The target is a transcriptional regulator from the Terrabacteria group, or possibly one domain of it: MRTNFDDGLPIFQQIAEMFEDDILTGVYNEEEEVISTTQFAITFQINPATAVKGIALLVNEGVLYKKIGLGMYVVAKGAKLIVMKKRRERLMTIFTS

The starting binder is a nanobody: EVQLVESGGGLVQPGRSLTLSCAASGSISDRDTFGWYRQAPGKQRELVAAIMSRLINYADSVKGRFTISRDNAKNSIYLQMNSLRPEDTALYYCARPSKKPSEGNYWGQGTQVTVSS

Here is the predicted structure of the unmutated complex.
Amino acid sequence: MRTNFDDGLPIFQQIAEMFEDDILTGVYNEEEEVISTTQFAITFQINPATAVKGIALLVNEGVLYKKIGLGMYVVAKGAKLIVMKKRRERLMTIFTS
Amino acid sequence: EVQLVESGGGLVQPGRSLTLSCAASGSISDRDTFGWYRQAPGKQRELVAAIMSRLINYADSVKGRFTISRDNAKNSIYLQMNSLRPEDTALYYCARPSKKPSEGNYWGQGTQVTVSS
Repeated sequence: MRTNFDDGLPIFQQIAEMFEDDILTGVYNEEEEVISTTQFAITFQINPATAVKGIALLVNEGVLYKKIGLGMYVVAKGAKLIVMKKRRERLMTIFTS
Repeated sequence: EVQLVESGGGLVQPGRSLTLSCAASGSISDRDTFGWYRQAPGKQRELVAAIMSRLINYADSVKGRFTISRDNAKNSIYLQMNSLRPEDTALYYCARPSKKPSEGNYWGQGTQVTVSS
């Protein structure tokens, strides 16, 4: 069995949701470095483009940012509030679209 | 910066179980990535199991038989190996993959597992 992703959901979305959950629960704190997309993809046998796509969702939302000179992604200040807002908006879209 | 020391290896008969332990010299948390690797004589080192947060990956050859786990309070990572087979014979390593792509893993001496009748 490969990495324990749900077969019914896009893997890139599950990657983003994992980091969001970890931010919400305090596993990752503001300004903490996260594993590189390359190392993450190798270790968990994920297509590199899929890993990049999952991380890009979080960067586009302002939850992660790429630290210049470090070459790594970092949890943004206020990321927890951003994630909470994103999940509330997703729920409203399901009920109102 | 974190040293990892493997233990729990030994000689066992096929079908038996072993638990490998990996003691970390510093605090560990769910955000840390850990892996168990193995190298049999004449073969390349291969990933056996990895854990980060709720993600767990197993090599196809061991899934259903091996279980990786983490106890942050004890600064330890475990590999429960059940239904051992002769092909599981190898030197087993615990590793913490570097967060940066330019840094390689630190590898200790490992712990030997030998499965033989």

The site combines the target's N-terminal loop with a hydrophobic patch formed by Met18, Ile35, Phe40 and Phe44. The binder's CDR2 covers the patch and pairs its backbone with target Asn4. CDR1 lies against target Val27, Tyr28 and Glu32, while CDR3 reaches target Gln39 and Met72.

All structures and binding effects here are model predictions, and experiments might show otherwise. Numbering is sequential along each chain and follows no antibody scheme. Every swap is made in the binder, with the starting design as the first running best.

## Arg54 to His

Owing to the swap of Arg54 to His in CDR2, the complex is predicted to weaken. Arginine lies along target Met18 and forms a salt bridge with target Asp21. The variant has no reliable pose, but the shorter, mostly neutral histidine probably cannot maintain that bridge.

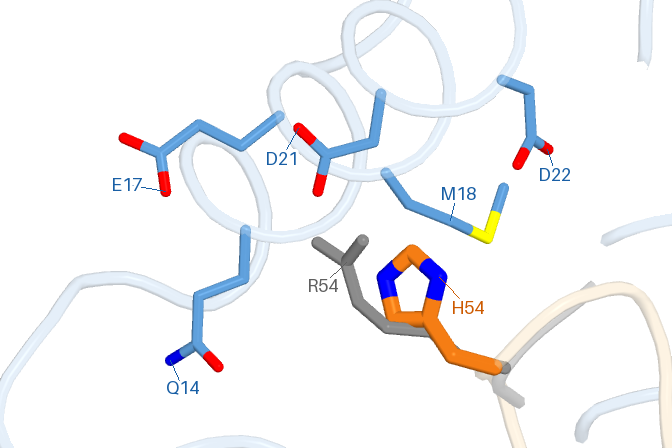
Arg54 to His near target Met18 and Asp21, with the old side chain gray, the new one orange and target residues blue. Throughout, dashed lines are the polar contacts of just the one model drawn; the description keeps to bonds found in a majority of the models.

## Ala50 to Phe

What Ala50 to Phe in CDR2 produces is weaker predicted binding. Alanine's methyl group rests against target Phe44, where a whole ring may not fit. The variant's own contacts are uncertain.

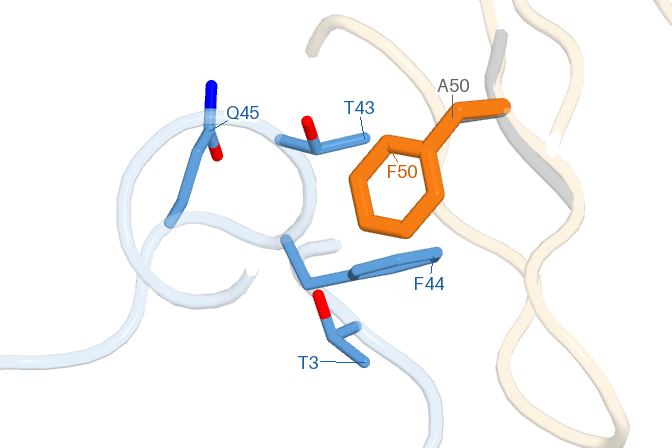
Ala50 to Phe, laid onto the earlier design's pose, near target Thr43 and Phe44.

## Ser53 to Phe

Once Ser53 in CDR2 becomes Phe, the modelled interaction is undermined. Serine touches target Met18 and hydrogen-bonds to target Asp22. Phenylalanine cannot be placed with confidence, perhaps because it adds bulk and lacks the hydroxyl.

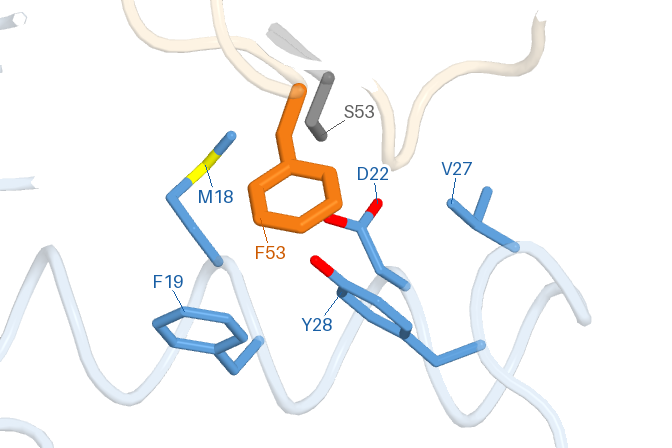
Ser53 to Phe beside target Met18, Asp22 and Tyr28.

## Lys99 to His

The CDR3 variant Lys99 to His is predicted to bind about as well as the running best. It trades contact with target Met72 for target Ile35, and binder Asn57 loses a hydrogen bond to the backbone of target Thr3. These shifts seem to matter little overall, and lysine stays.

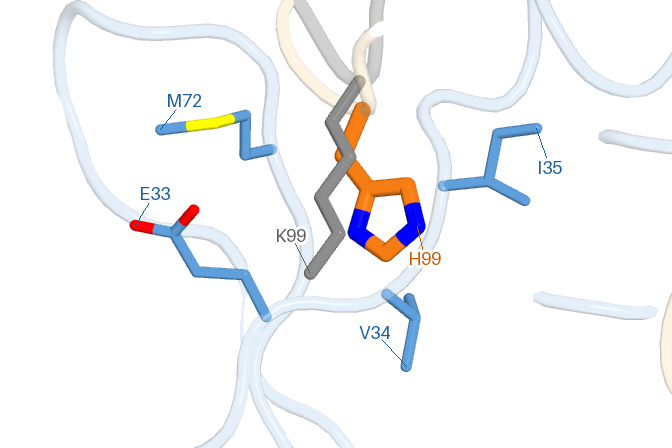
Lys99 to His near target Ile35 and Met72.

## Ser53 to Thr

Ser53 to Thr gives a binder expected to be looser than the running best. Threonine retains a hydroxyl that could serve target Asp22, yet no dependable pose emerges. Its extra methyl may crowd the site or turn the hydroxyl away.

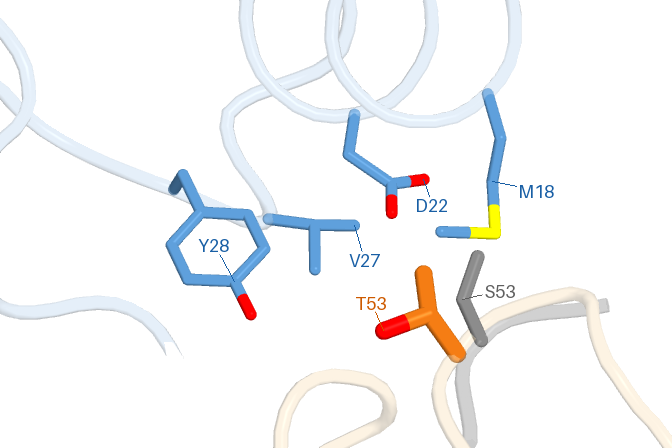
Ser53 to Thr, superposed on the earlier design's pose, with target Met18 and Asp22.

## Leu55 to Asp

After Leu55 to Asp in CDR2, the modelled interface is less stable. Leucine nestles among target Thr3, Phe5, Met18, Phe40 and Phe44. Aspartate's placement is unresolved, but a carboxylate would presumably shed its water at a high cost in such oily surroundings.

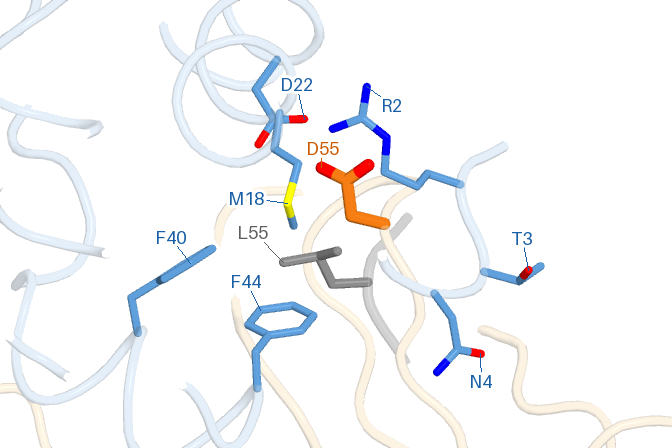
Leu55 to Asp among target Thr3, Met18, Phe40 and Phe44.

## Ser53 to Tyr

With Ser53 swapped to Tyr, the computed complex weakens. Its geometry is uncertain, but tyrosine's hydroxyl, at the far end of a ring, is unlikely to reproduce serine's bond to target Asp22.

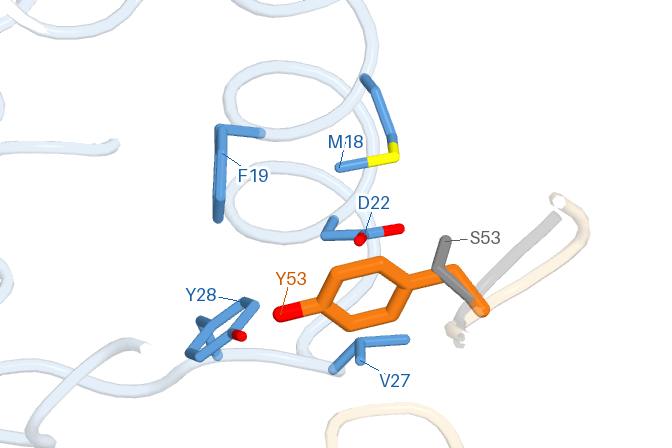
Ser53 to Tyr, overlaid on the earlier design's pose, near target Met18, Asp22 and Tyr28.

## Arg31 to Lys

Arg31 to Lys in CDR1 produces much tighter predicted binding and becomes the running best. Lysine keeps arginine's salt bridge to target Glu32 and its contact with target Tyr28, while other packing shifts from Glu32 to target Val27. In CDR3, Lys99 gains contact with target Ile35, and Pro101 with target Gln39, although binder Asn57 loses hydrogen bonds to the target backbone at Thr3 and Thr43.

A slimmer cation may let the loops settle better, but the contacts do not fully explain so large a gain.

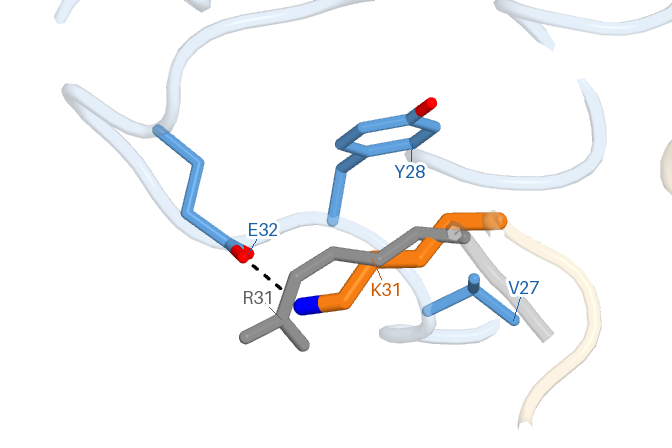
Arg31 to Lys beside target Val27, Tyr28 and Glu32.

## Ser53 to Phe, with Lys31

Once Ser53 to Phe is made in the Lys31 design, the predicted interaction is severely undermined. Again no trustworthy pose results, suggesting that the need for a small partner for target Asp22 persists.

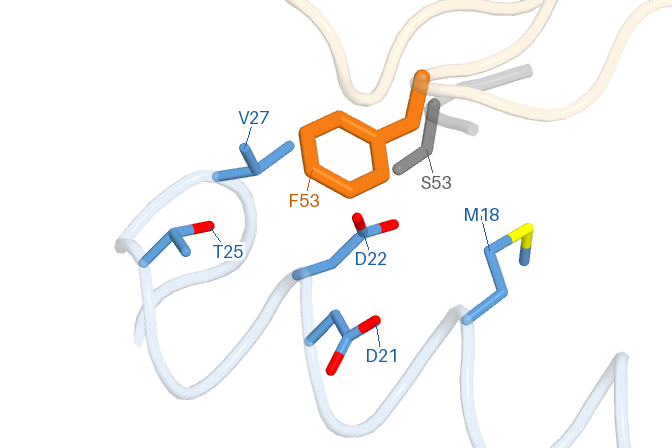
Ser53 to Phe near target Met18, Asp22 and Val27.

## Ala50 to Lys

Variant Ala50 to Lys behaves in prediction as a badly compromised binder, with no clear binding position. A long, charged chain replaces the methyl against target Phe44. Since phenylalanine also fares poorly here, limited room is the simplest inference.

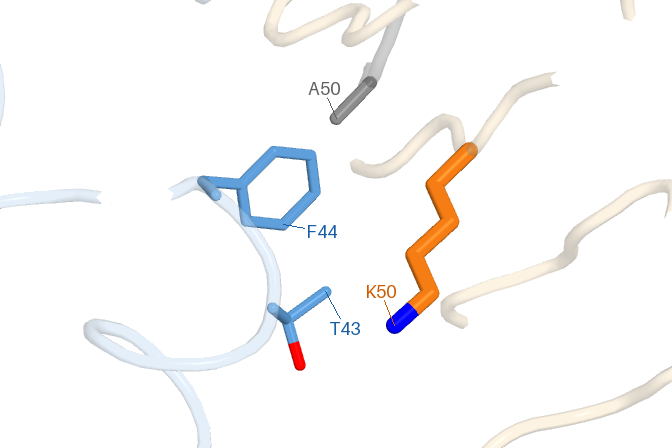
Ala50 to Lys beside target Thr43 and Phe44.

## Asn57 to Thr

Asn57 to Thr in CDR2 yields a binder computed to be looser than the running best. Asparagine touches target Thr3 and hydrogen-bonds to the backbone of target Phe44. Threonine bonds instead to target Thr3 and the backbone of Arg2, and touches target Met1 and Phe44. However, binder Lys63 now approaches target Arg2, and binder Met52 leaves target Phe19. Repulsion and lost packing may outweigh the new bonds.

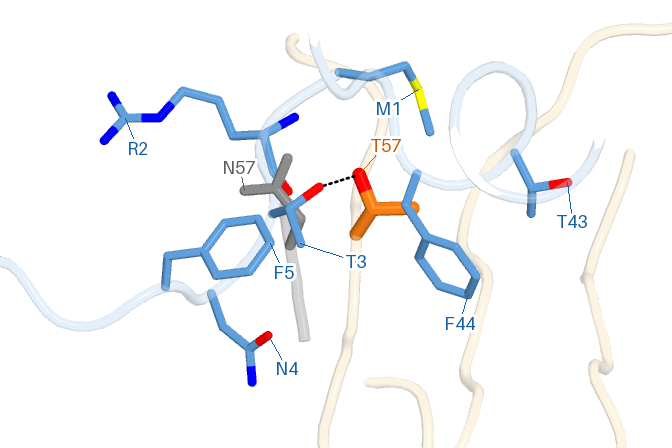
Asn57 to Thr with target Met1, Arg2, Thr3 and Phe44.

## Met52 to Trp

The interface after Met52 to Trp in CDR2 is expected to be far less stable. Flexible methionine fits among target Met18, Phe19, Ile35, Phe40 and Phe44. Tryptophan finds no convincing placement, probably because its rigid rings are too broad for this hollow.

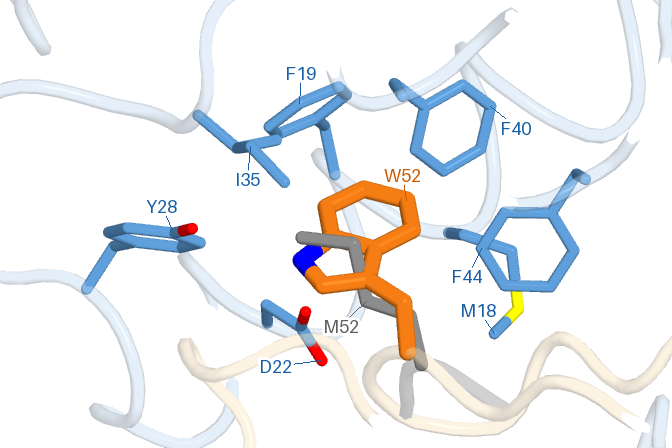
Met52 to Trp among target Met18, Phe19, Ile35, Phe40 and Phe44.

## Asn57 to Phe

Owing to Asn57 to Phe, the predicted complex strengthens greatly, and the swap joins Lys31 in the running best. The ring gives up the hydrogen bond to the target backbone but lies against target Arg2, Thr3, Phe44 and Gln45. Nearby, binder Leu55 regains target Thr3, binder Asp60 meets target Arg2, and binder Lys63 hydrogen-bonds to the backbone of target Met1.

A broad aromatic face plausibly bridges the target's N-terminal loop and Phe44 better than asparagine or threonine can.

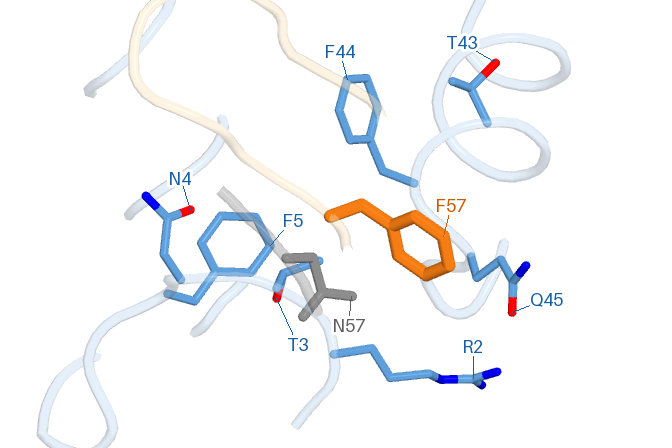
Asn57 to Phe with target Arg2, Thr3, Phe44 and Gln45.

## Met52 to Lys

What Met52 to Lys produces is far weaker modelled binding. Lysine keeps methionine's contacts with target Met18, Ile35, Phe40 and Phe44, and even adds contact with target Phe19 and a hydrogen bond to target Tyr28. The contacts alone therefore do not explain the loss. The likely cost is burying a charge in a hydrophobic pocket.

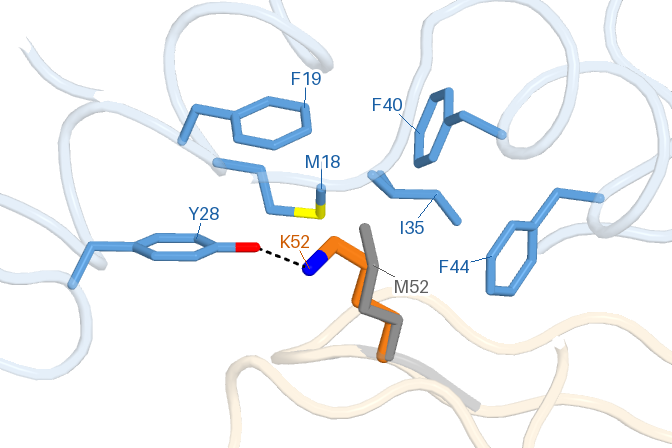
Met52 to Lys among target Met18, Tyr28, Ile35 and Phe40.

## Pro97 to Ile

Once Pro97 in CDR3 becomes Ile, the predicted interaction is strengthened, and the swap is carried forward. Proline only grazes target Gln39 and Thr43, whereas isoleucine sits against Gln39, which also gains a hydrogen bond involving the backbone from binder Lys100. Better packing or a freer backbone may account for the gain, despite binder Asp30 nearing the like-charged target Asp22.

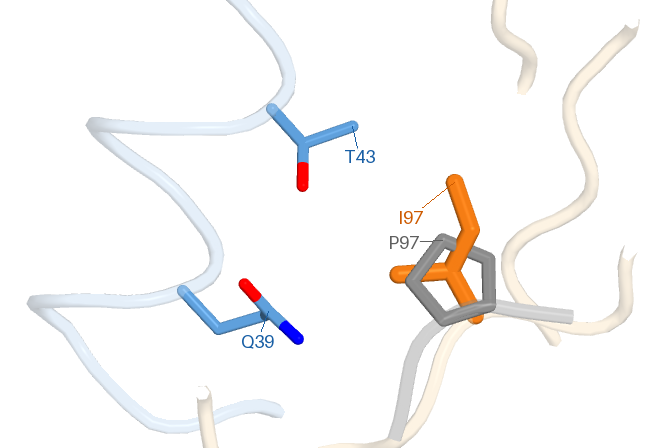
Pro97 to Ile beside target Gln39 and Thr43.

## Arg54 to Gly

Variant Arg54 to Gly is predicted to be a much poorer binder. Glycine makes a backbone hydrogen bond with target Arg2, but arginine's links to target Asn4, Met18 and Asp21 disappear. Together with the histidine result, this suggests that reach and positive charge matter here.

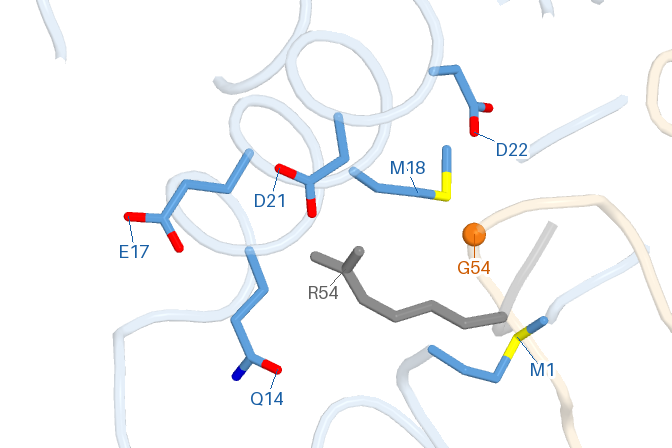
Arg54 to Gly near target Met18 and Asp21.

## Lys100 to Asn

Lys100 to Asn in CDR3 leaves predicted binding on par with the running best, so lysine is retained. Asparagine keeps the contact with target Met72 but loses the backbone hydrogen bond to target Gln39, which apparently contributes little.

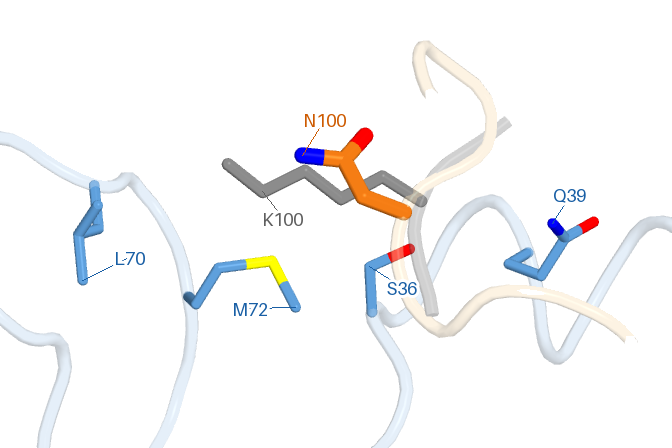
Lys100 to Asn near target Gln39 and Met72.

## What the target wants

The best design overall combines Arg31 to Lys, Asn57 to Phe and Pro97 to Ile, and is predicted to bind far more tightly than the start: EVQLVESGGGLVQPGRSLTLSCAASGSISDKDTFGWYRQAPGKQRELVAAIMSRLIFYADSVKGRFTISRDNAKNSIYLQMNSLRPEDTALYYCARISKKPSEGNYWGQGTQVTVSS

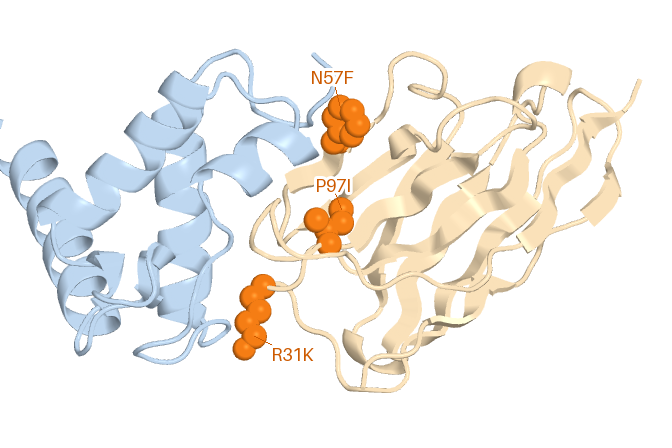
The final complex, with the target pale blue, the binder pale orange and side chains that differ from the start as orange spheres.

The predictions favor an interface carried by the binder's CDR2. Hydrophobic Met52 and Leu55 cover the patch around target Phe40 and Phe44, and aromatic Phe57 extends that cover to the target's N-terminal loop. Around them, the binder does best with a small Ala50, a compact Ser53 bonded to target Asp22, and a long, cationic Arg54 paired with target Asp21. On the flanks, the predictions prefer binder Lys31 opposite target Glu32 and binder Ile97 against target Gln39, while binder positions 99 and 100 tolerate the swaps tried.

They disfavor larger side chains at binder positions 50 and 53, charge at 52 or 55, tryptophan at 52, threonine at 57 and shorter, neutral residues at 54. At positions 52 and 57, well-fitting nonpolar surface is expected to be worth more than added hydrogen bonds.